# Reshaping a nanobody against ribonuclease P protein

A glutamate on one of the target's helices sits within reach of three consecutive nanobody residues, all hydrogen-bonding to it. The target is the protein component of ribonuclease P from Chloroflexota.

Target sequence: MRKQLRLRRAKDFARLRQQGQTIRHPLMILSLLPNDLPYNRYGIITSKRLGNAVKRNRTRRLIREAVRLLHDGLKQGYDVVIITRHESVGKPYKVIQEAVYQLFLRVNLVKENK

Starting nanobody: QVQLQESGGGLVQAGGSLRLSCAASGRLFSRYTAGWFRQAPGKEREFVAAVFGYTGLTYNADSVKGRFTISRDNAKNTVSLQMNSLKPEDTAVYYCAALLGFGFRASDVLYWGQGTQVTVSS

Predicted complex (target, then binder):
Amino acid sequence: MRKQLRLRRAKDFARLRQQGQTIRHPLMILSLLPNDLPYNRYGIITSKRLGNAVKRNRTRRLIREAVRLLHDGLKQGYDVVIITRHESVGKPYKVIQEAVYQLFLRVNLVKENK
Amino acid sequence: QVQLQESGGGLVQAGGSLRLSCAASGRLFSRYTAGWFRQAPGKEREFVAAVFGYTGLTYNADSVKGRFTISRDNAKNTVSLQMNSLKPEDTAVYYCAALLGFGFRASDVLYWGQGTQVTVSS
Repeated sequence: MRKQLRLRRAKDFARLRQQGQTIRHPLMILSLLPNDLPYNRYGIITSKRLGNAVKRNRTRRLIREAVRLLHDGLKQGYDVVIITRHESVGKPYKVIQEAVYQLFLRVNLVKENK
Repeated sequence: QVQLQESGGGLVQAGGSLRLSCAASGRLFSRYTAGWFRQAPGKEREFVAAVFGYTGLTYNADSVKGRFTISRDNAKNTVSLQMNSLKPEDTAVYYCAALLGFGFRASDVLYWGQGTQVTVSS
């Protein structure tokens, strides 16, 4: 995922926490807030409670790849944070991919065809 | 709104096969998880099988693994359940469902069909 599409600053995460729309999935949580950019930005939060660094990094990579594949099919102009929950650890990629898709669908970010 | 209509139910002998079909109407059905639930007399609706909308990954209840196969055809806006090696305990009303979520519980279902009766005789 391109560098410019990554949320990095603590103030951007704080703004999402304070003002964002949040929805929950058994595997992960999504927070969403409009930005002033012509593209979405994405952050992924994993906690030390998810396991060791290898497990956390795998989960982060799977979510990042799922988001990368969906990016062009999403409405643009939003900051998005995905927070992993313990149940996401060890899941196959296609399960993670579906969960990410369902979260974007629930917040009406998936573009309509035609 | 999604409207779901099941077909293909009926009477079949134990050991036989039956194919259920679910025709969906309405925008965006292909985006939902599609599933089948069933309800035997005196019991609650139970999960049978599901197929994810985006990835196409399938899940079966343990009681039907190896015997039932769910599939979907997004071009025809249909979902099918192939039921092989049928047993009398498979007798139930089968419901097509559209849902979001991961647990495949009846409470996760957003839209139900009207149901089709399957009766398996011994």

The structures and outcomes here are computed, so treat them as plausible but untested. Numbering runs sequentially along each chain.

That glutamate is the target's E98, met by G53, Y54 and T55 of the binder's CDR2 loop. Nearby, binder T33 and the backbone of G101 hydrogen-bond to target Q102. Each trial is compared with the template, meaning the best design so far.

## L to P at position 100

Does this CDR3 swap raise, lower or preserve predicted binding?

Prediction: It lowers it.

Leucine rests against target Q102, L105 and R106, whereas proline only grazes Q102. Binder T33 and G101 lose their hydrogen bonds to Q102, though R31's backbone gains one. Proline's rigid ring probably distorts the loop.

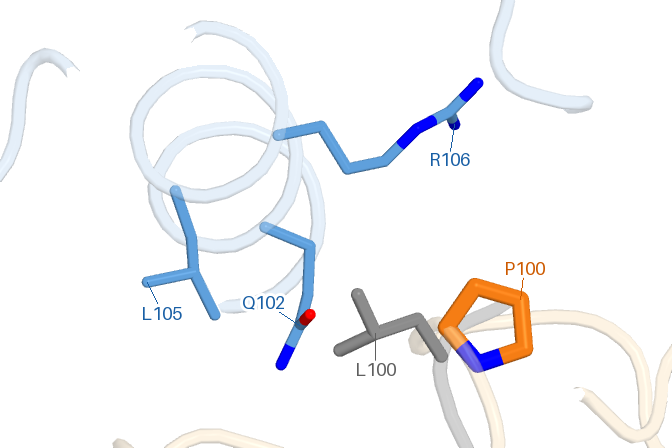
L to P at position 100 beside target Q102, L105 and R106, with the old side chain gray, the new one orange and target residues blue. Throughout, dashed lines are the polar contacts of just the one model drawn; the discussion ignores those that don't recur across predictions.

## F to L at position 52

With leucine here in CDR2, is the modelled binder stronger or weaker?

Prediction: Weaker.

Phenylalanine lies against target E98. The leucine variant cannot be placed reliably, so its contacts are unknown, but the broad ring may supply support that leucine cannot.

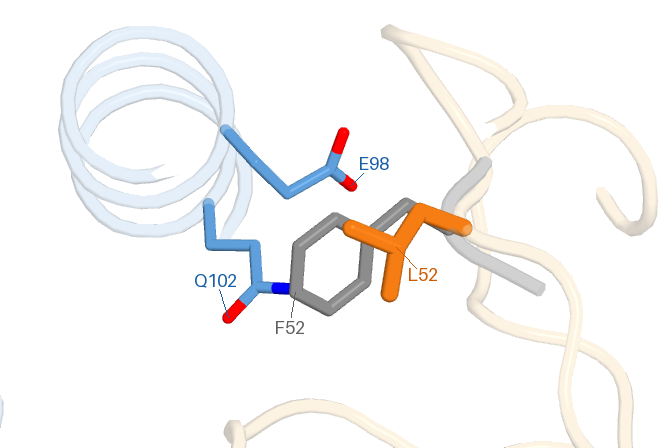
F to L at position 52, with target E98 and Q102.

## Y to R at position 54, L to F at 57, G to S at 101

Can this variant out-bind the template in the model?

Prediction: No, it falls far short.

In the template, Y54 contacts target L70, Q97 and Y101, L57 brushes K94 and V95, and G101 bonds to Q102. The variant has no dependable pose, and no single swap can be blamed.

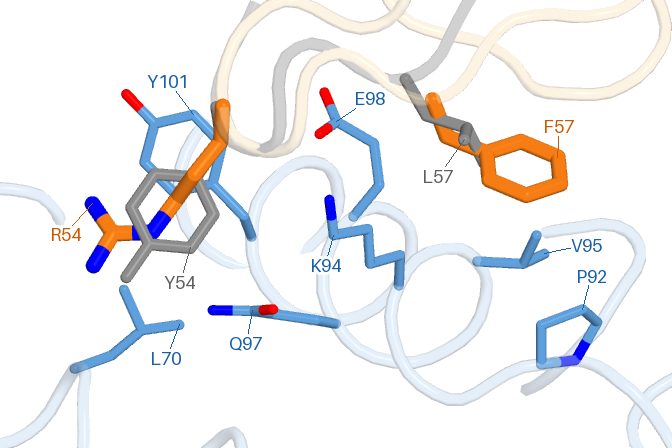
Y to R at position 54 and L to F at 57, with target L70, K94, V95, Q97 and Y101.

## F to N at position 52

True or false: with asparagine here, predicted binding falls below the template's.

Prediction: True, by a wide margin.

Again the ring against target E98 is gone and the pose is uncertain. Small, polar asparagine fares worse than leucine, suggesting that both bulk and hydrophobicity matter.

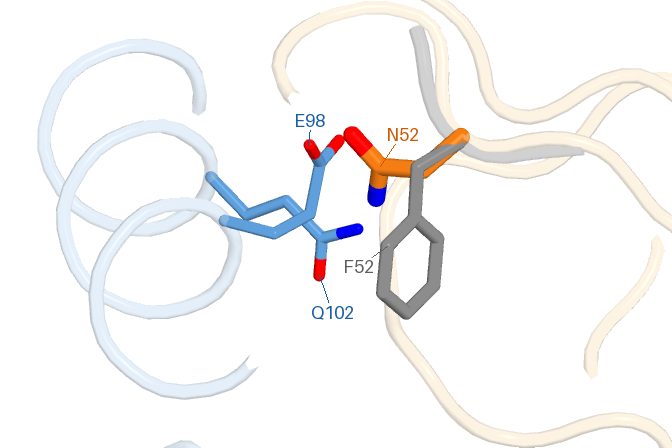
F to N at position 52, laid onto the earlier design's pose, with target E98 and Q102.

## F to I at position 102

Should we expect this CDR3 swap to change binding or leave it intact?

Prediction: Change it, for the better.

Phenylalanine touches target L27 and V95, while isoleucine keeps L27 and trades V95 for H25. A compact, branched side chain may fit this spot more easily. Although binder R31 loses contact with target Y101, this becomes the template.

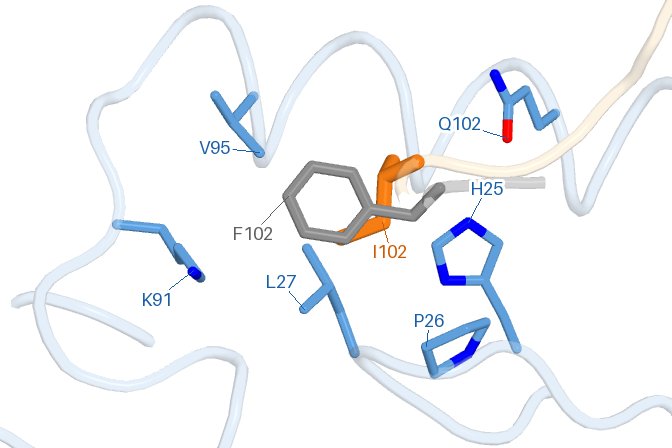
F to I at position 102, with target H25, L27 and V95.

## L to W at position 57

Is this CDR2 swap predicted to be affinity-enhancing, affinity-reducing or neutral?

Prediction: Roughly neutral.

Leucine only skims target K94 and V95, while tryptophan settles against both and adds P92. Binder F52 also reaches target V95, and I102 reaches P26. The extra contact brings no clear benefit, so the template keeps leucine.

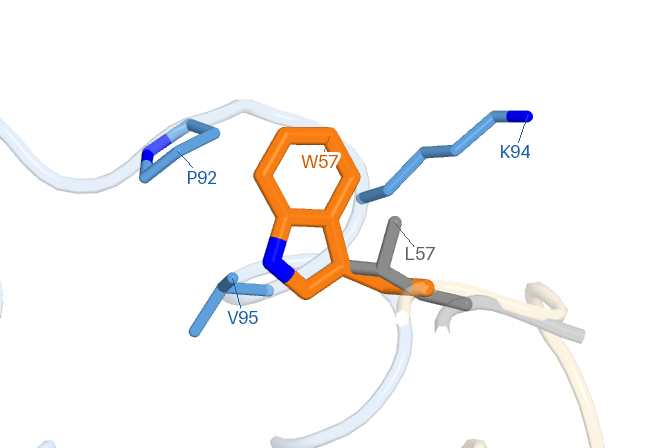
L to W at position 57, with target P92, K94 and V95.

## Y to L at position 54, L to W at 57, I to T at 102

Do these swaps raise, lower or preserve modelled binding?

Prediction: They lower it.

L54 gives up target L70, W57 again covers P92, K94 and V95, and T102 keeps H25 but loses L27. Binder T55 gains a hydrogen bond to target K94's backbone, while L100 slips off Q102. Thinner packing may be the cost, but no swap is isolated.

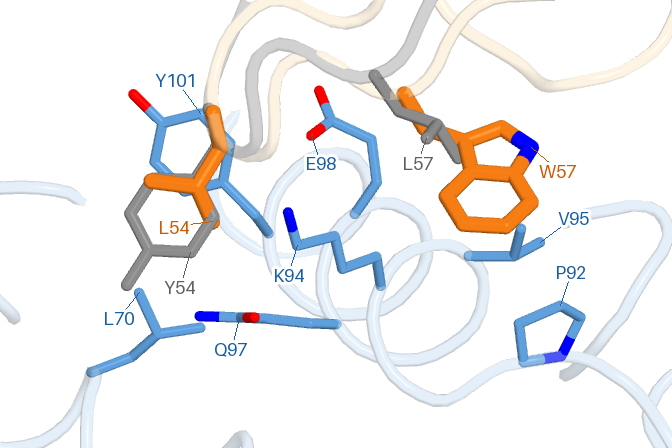
Y to L at position 54 and L to W at 57, with target L70, P92, K94, V95, Q97 and Y101.

## R to Y at position 31, G to S at 53, I to V at 102

Would you expect a stronger or weaker binder from this trio?

Prediction: Much weaker.

In CDR1, Y31 keeps target L105 but lacks arginine's hydrogen bond to the K111 backbone. S53 adds a bond to target E98, and V102 adds V95. Binder L100, however, leaves target Q102 and L105. The losses apparently outweigh the gains, whichever swap is responsible.

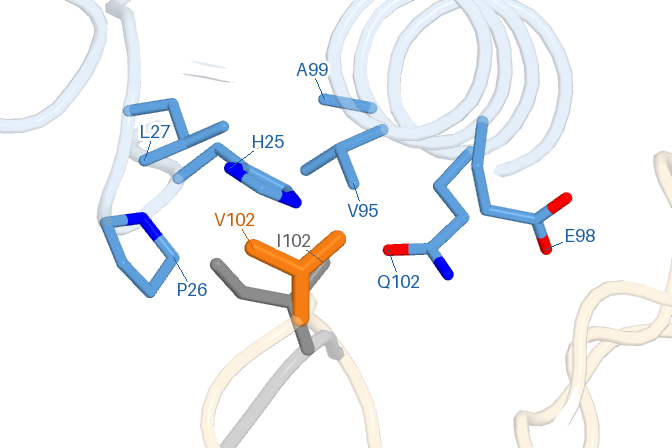
I to V at position 102, with target H25, L27 and V95.

## R to T at position 31

Can threonine here beat the template's predicted binding?

Prediction: No, it falls well short.

Like tyrosine, threonine touches target L105 but misses the K111 backbone. Contacts shift elsewhere too, with binder L100 losing target L105 and I102 trading H25 for K91. Arginine's long reach and hydrogen-bonding tip probably anchor this edge.

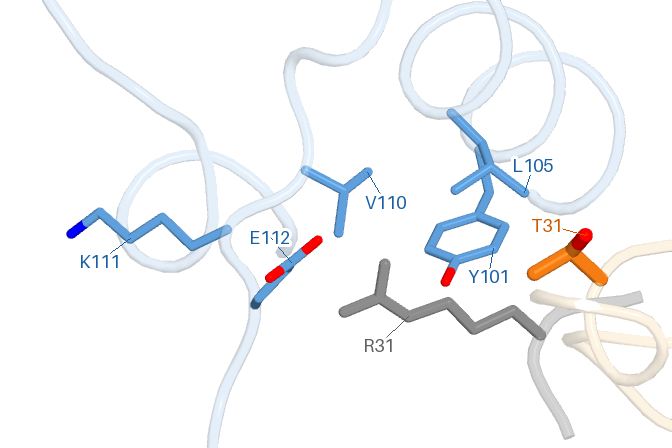
R to T at position 31, with target Y101, L105 and K111.

## G to R at position 101

True or false: with arginine here in CDR3, the design is expected to bind less well.

Prediction: True.

The backbone bond to target Q102 survives and arginine adds contact with P26, but its positive charge lands near target R106. Binder L100 also loses Q102. Repulsion and crowding are both plausible causes.

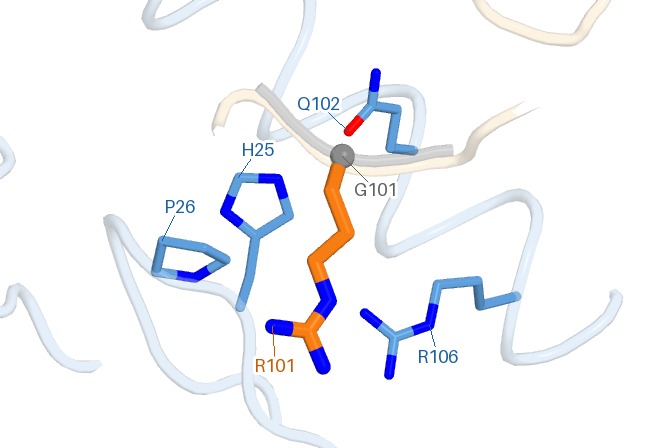
G to R at position 101, with target P26, Q102 and R106.

## Y to L at position 54

Should we expect this swap alone to alter binding?

Prediction: No, it leaves it about intact.

Leucine loses target L70 but keeps Q97, Y101 and the backbone bond to E98. Binder T55 no longer nestles against E98. A smaller hydrophobic side chain seems sufficient, but without a gain the template keeps tyrosine.

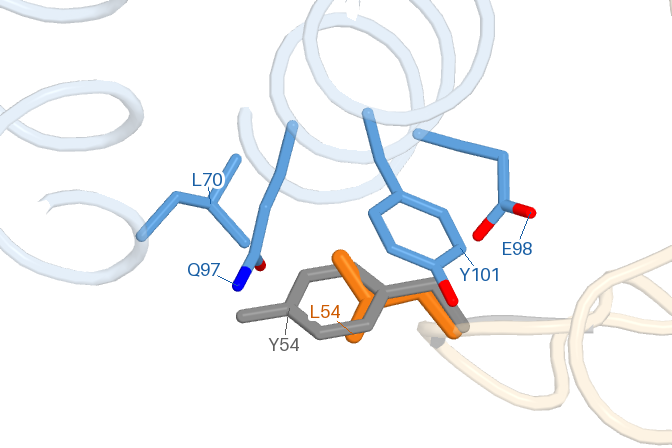
Y to L at position 54, with target L70, Q97, E98 and Y101.

## G to A at position 101, I to T at 102, G to E at 103

Does the model class this CDR3 variant as affinity-enhancing, affinity-reducing or neutral?

Prediction: Affinity-enhancing.

A101 keeps the backbone bond to target Q102. T102 retains H25 and exchanges L27 for V95, E98 and A99, while E103, like the glycine before it, makes no lasting contact. Binder R31 regains target Y101, and F52 adds V95.

Replacing two glycines may steady the loop. Threonine sat differently in the earlier losing combination, so context seems to matter, and no swap earns sole credit. All three enter the template.

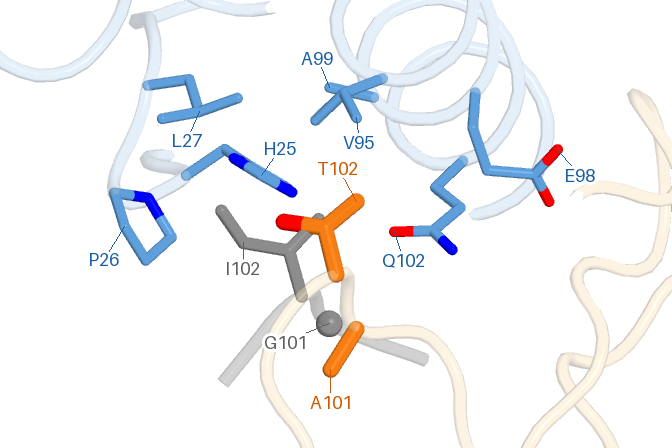
G to A at position 101 and I to T at 102, with target H25, L27, V95, E98, A99 and Q102.

## Y to R at position 54

Does this swap by itself raise, lower or preserve computed binding?

Prediction: It lowers it sharply.

Arginine keeps target Y101 and the backbone bond to E98, but loses L70 and Q97. Leucine gave up L70 harmlessly, so the likelier problem is losing Q97 or putting a charge where nonpolar packing is preferred.

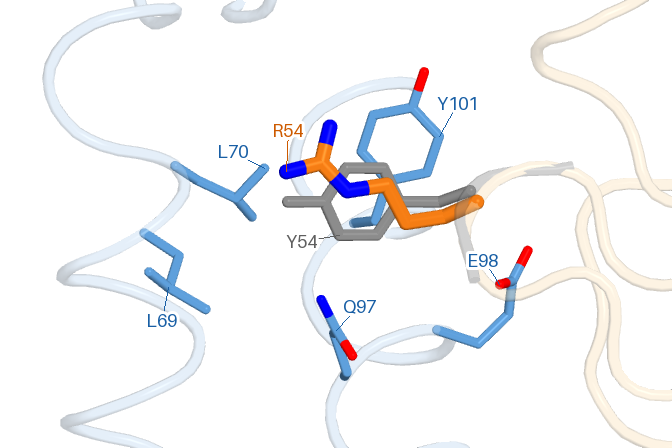
Y to R at position 54, with target L70, Q97, E98 and Y101.

## L to G at position 99

With glycine here in CDR3, is the predicted binder stronger or weaker?

Prediction: Stronger.

Neither residue holds a contact with the target, so contacts do not explain the gain. Glycine may let the neighbouring loop settle more comfortably. It joins the template.

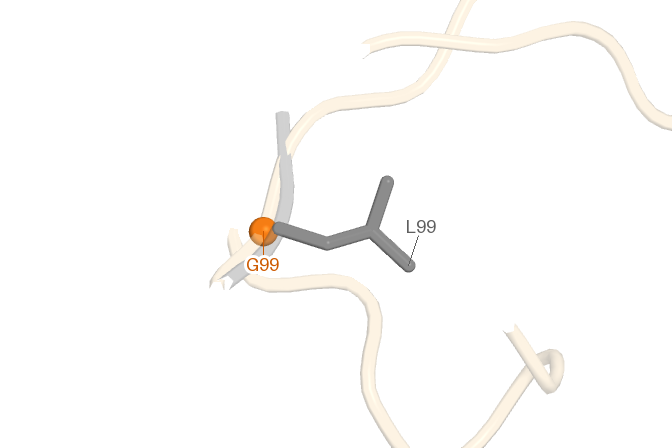
L to G at position 99, with no target residue close enough to draw.

## A to V at position 106

Can this CDR3 variant out-bind the template in the model?

Prediction: No, it roughly ties.

Neither side chain engages the target consistently. A salt bridge between binder R27 and target E112 disappears at no evident cost. Alanine stays.

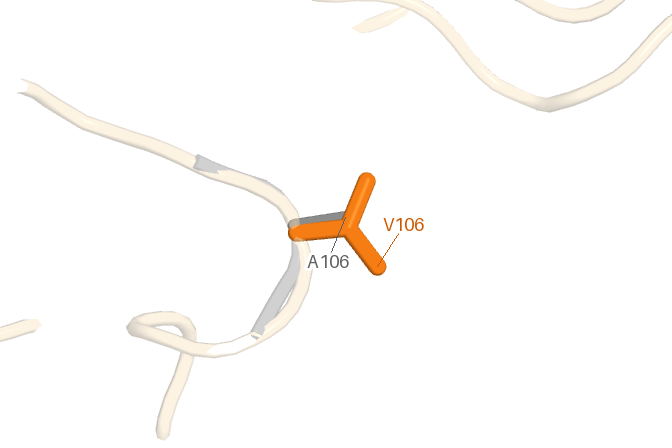
A to V at position 106, with no target residue near enough to show.

## S to G at position 30

True or false: this CDR1 swap weakens predicted binding.

Prediction: True, and severely.

Serine has no stable target contact, while glycine's backbone gains a hydrogen bond to target Y101. Next door, however, binder R31 loses both Y101 and the K111 backbone. Added flexibility probably unseats the arginine.

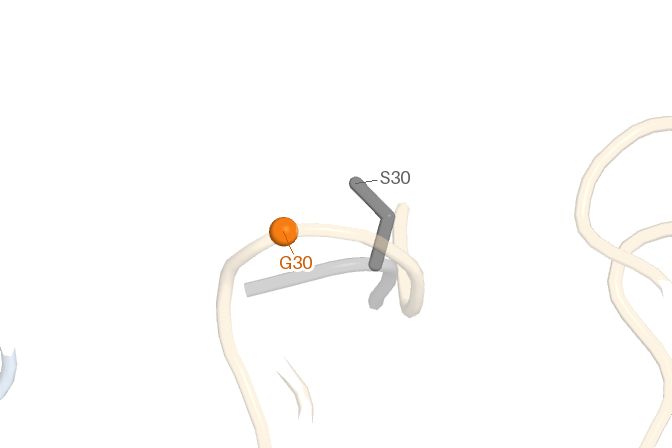
S to G at position 30, with no target residue close enough to draw.

## What this target wants

The best design carries G99, A101, T102 and E103. It is predicted to bind far better than the start, with a confidently modelled interface where binder E103 now forms a salt bridge with target K91.

Final nanobody: QVQLQESGGGLVQAGGSLRLSCAASGRLFSRYTAGWFRQAPGKEREFVAAVFGYTGLTYNADSVKGRFTISRDNAKNTVSLQMNSLKPEDTAVYYCAAGLATEFRASDVLYWGQGTQVTVSS

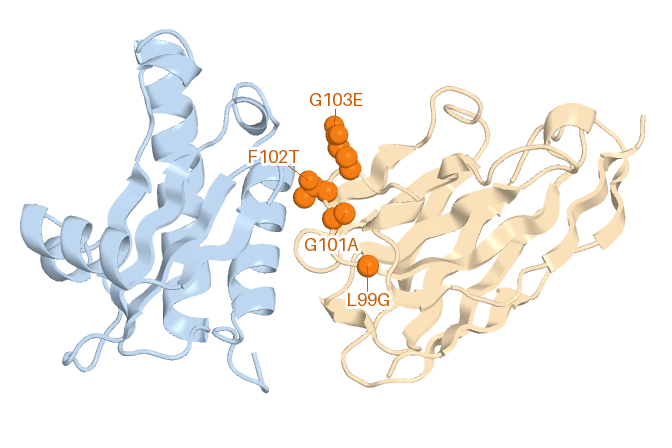
The final complex, with the target pale blue, the binder pale orange and side chains that differ from the start as orange spheres.

The predictions favor a binder that grips target E98 through positions 53 to 55 and Q102 through T33 and the backbone at 101. Around those bonds, they favor phenylalanine at 52, tyrosine or leucine at 54, and leucine at 100 against the target helix. Arginine at 31, with serine beside it at 30, reaches the target's K111 backbone.

In CDR3, they prefer glycine at 99, a small residue at 101 and a compact, branched one at 102, with threonine succeeding alongside A101 and E103. Extra bulk at 57 or 106 buys nothing clear. They argue against arginine at 54 or 101, proline at 100, glycine at 30, and giving up either the ring at 52 or the arginine at 31.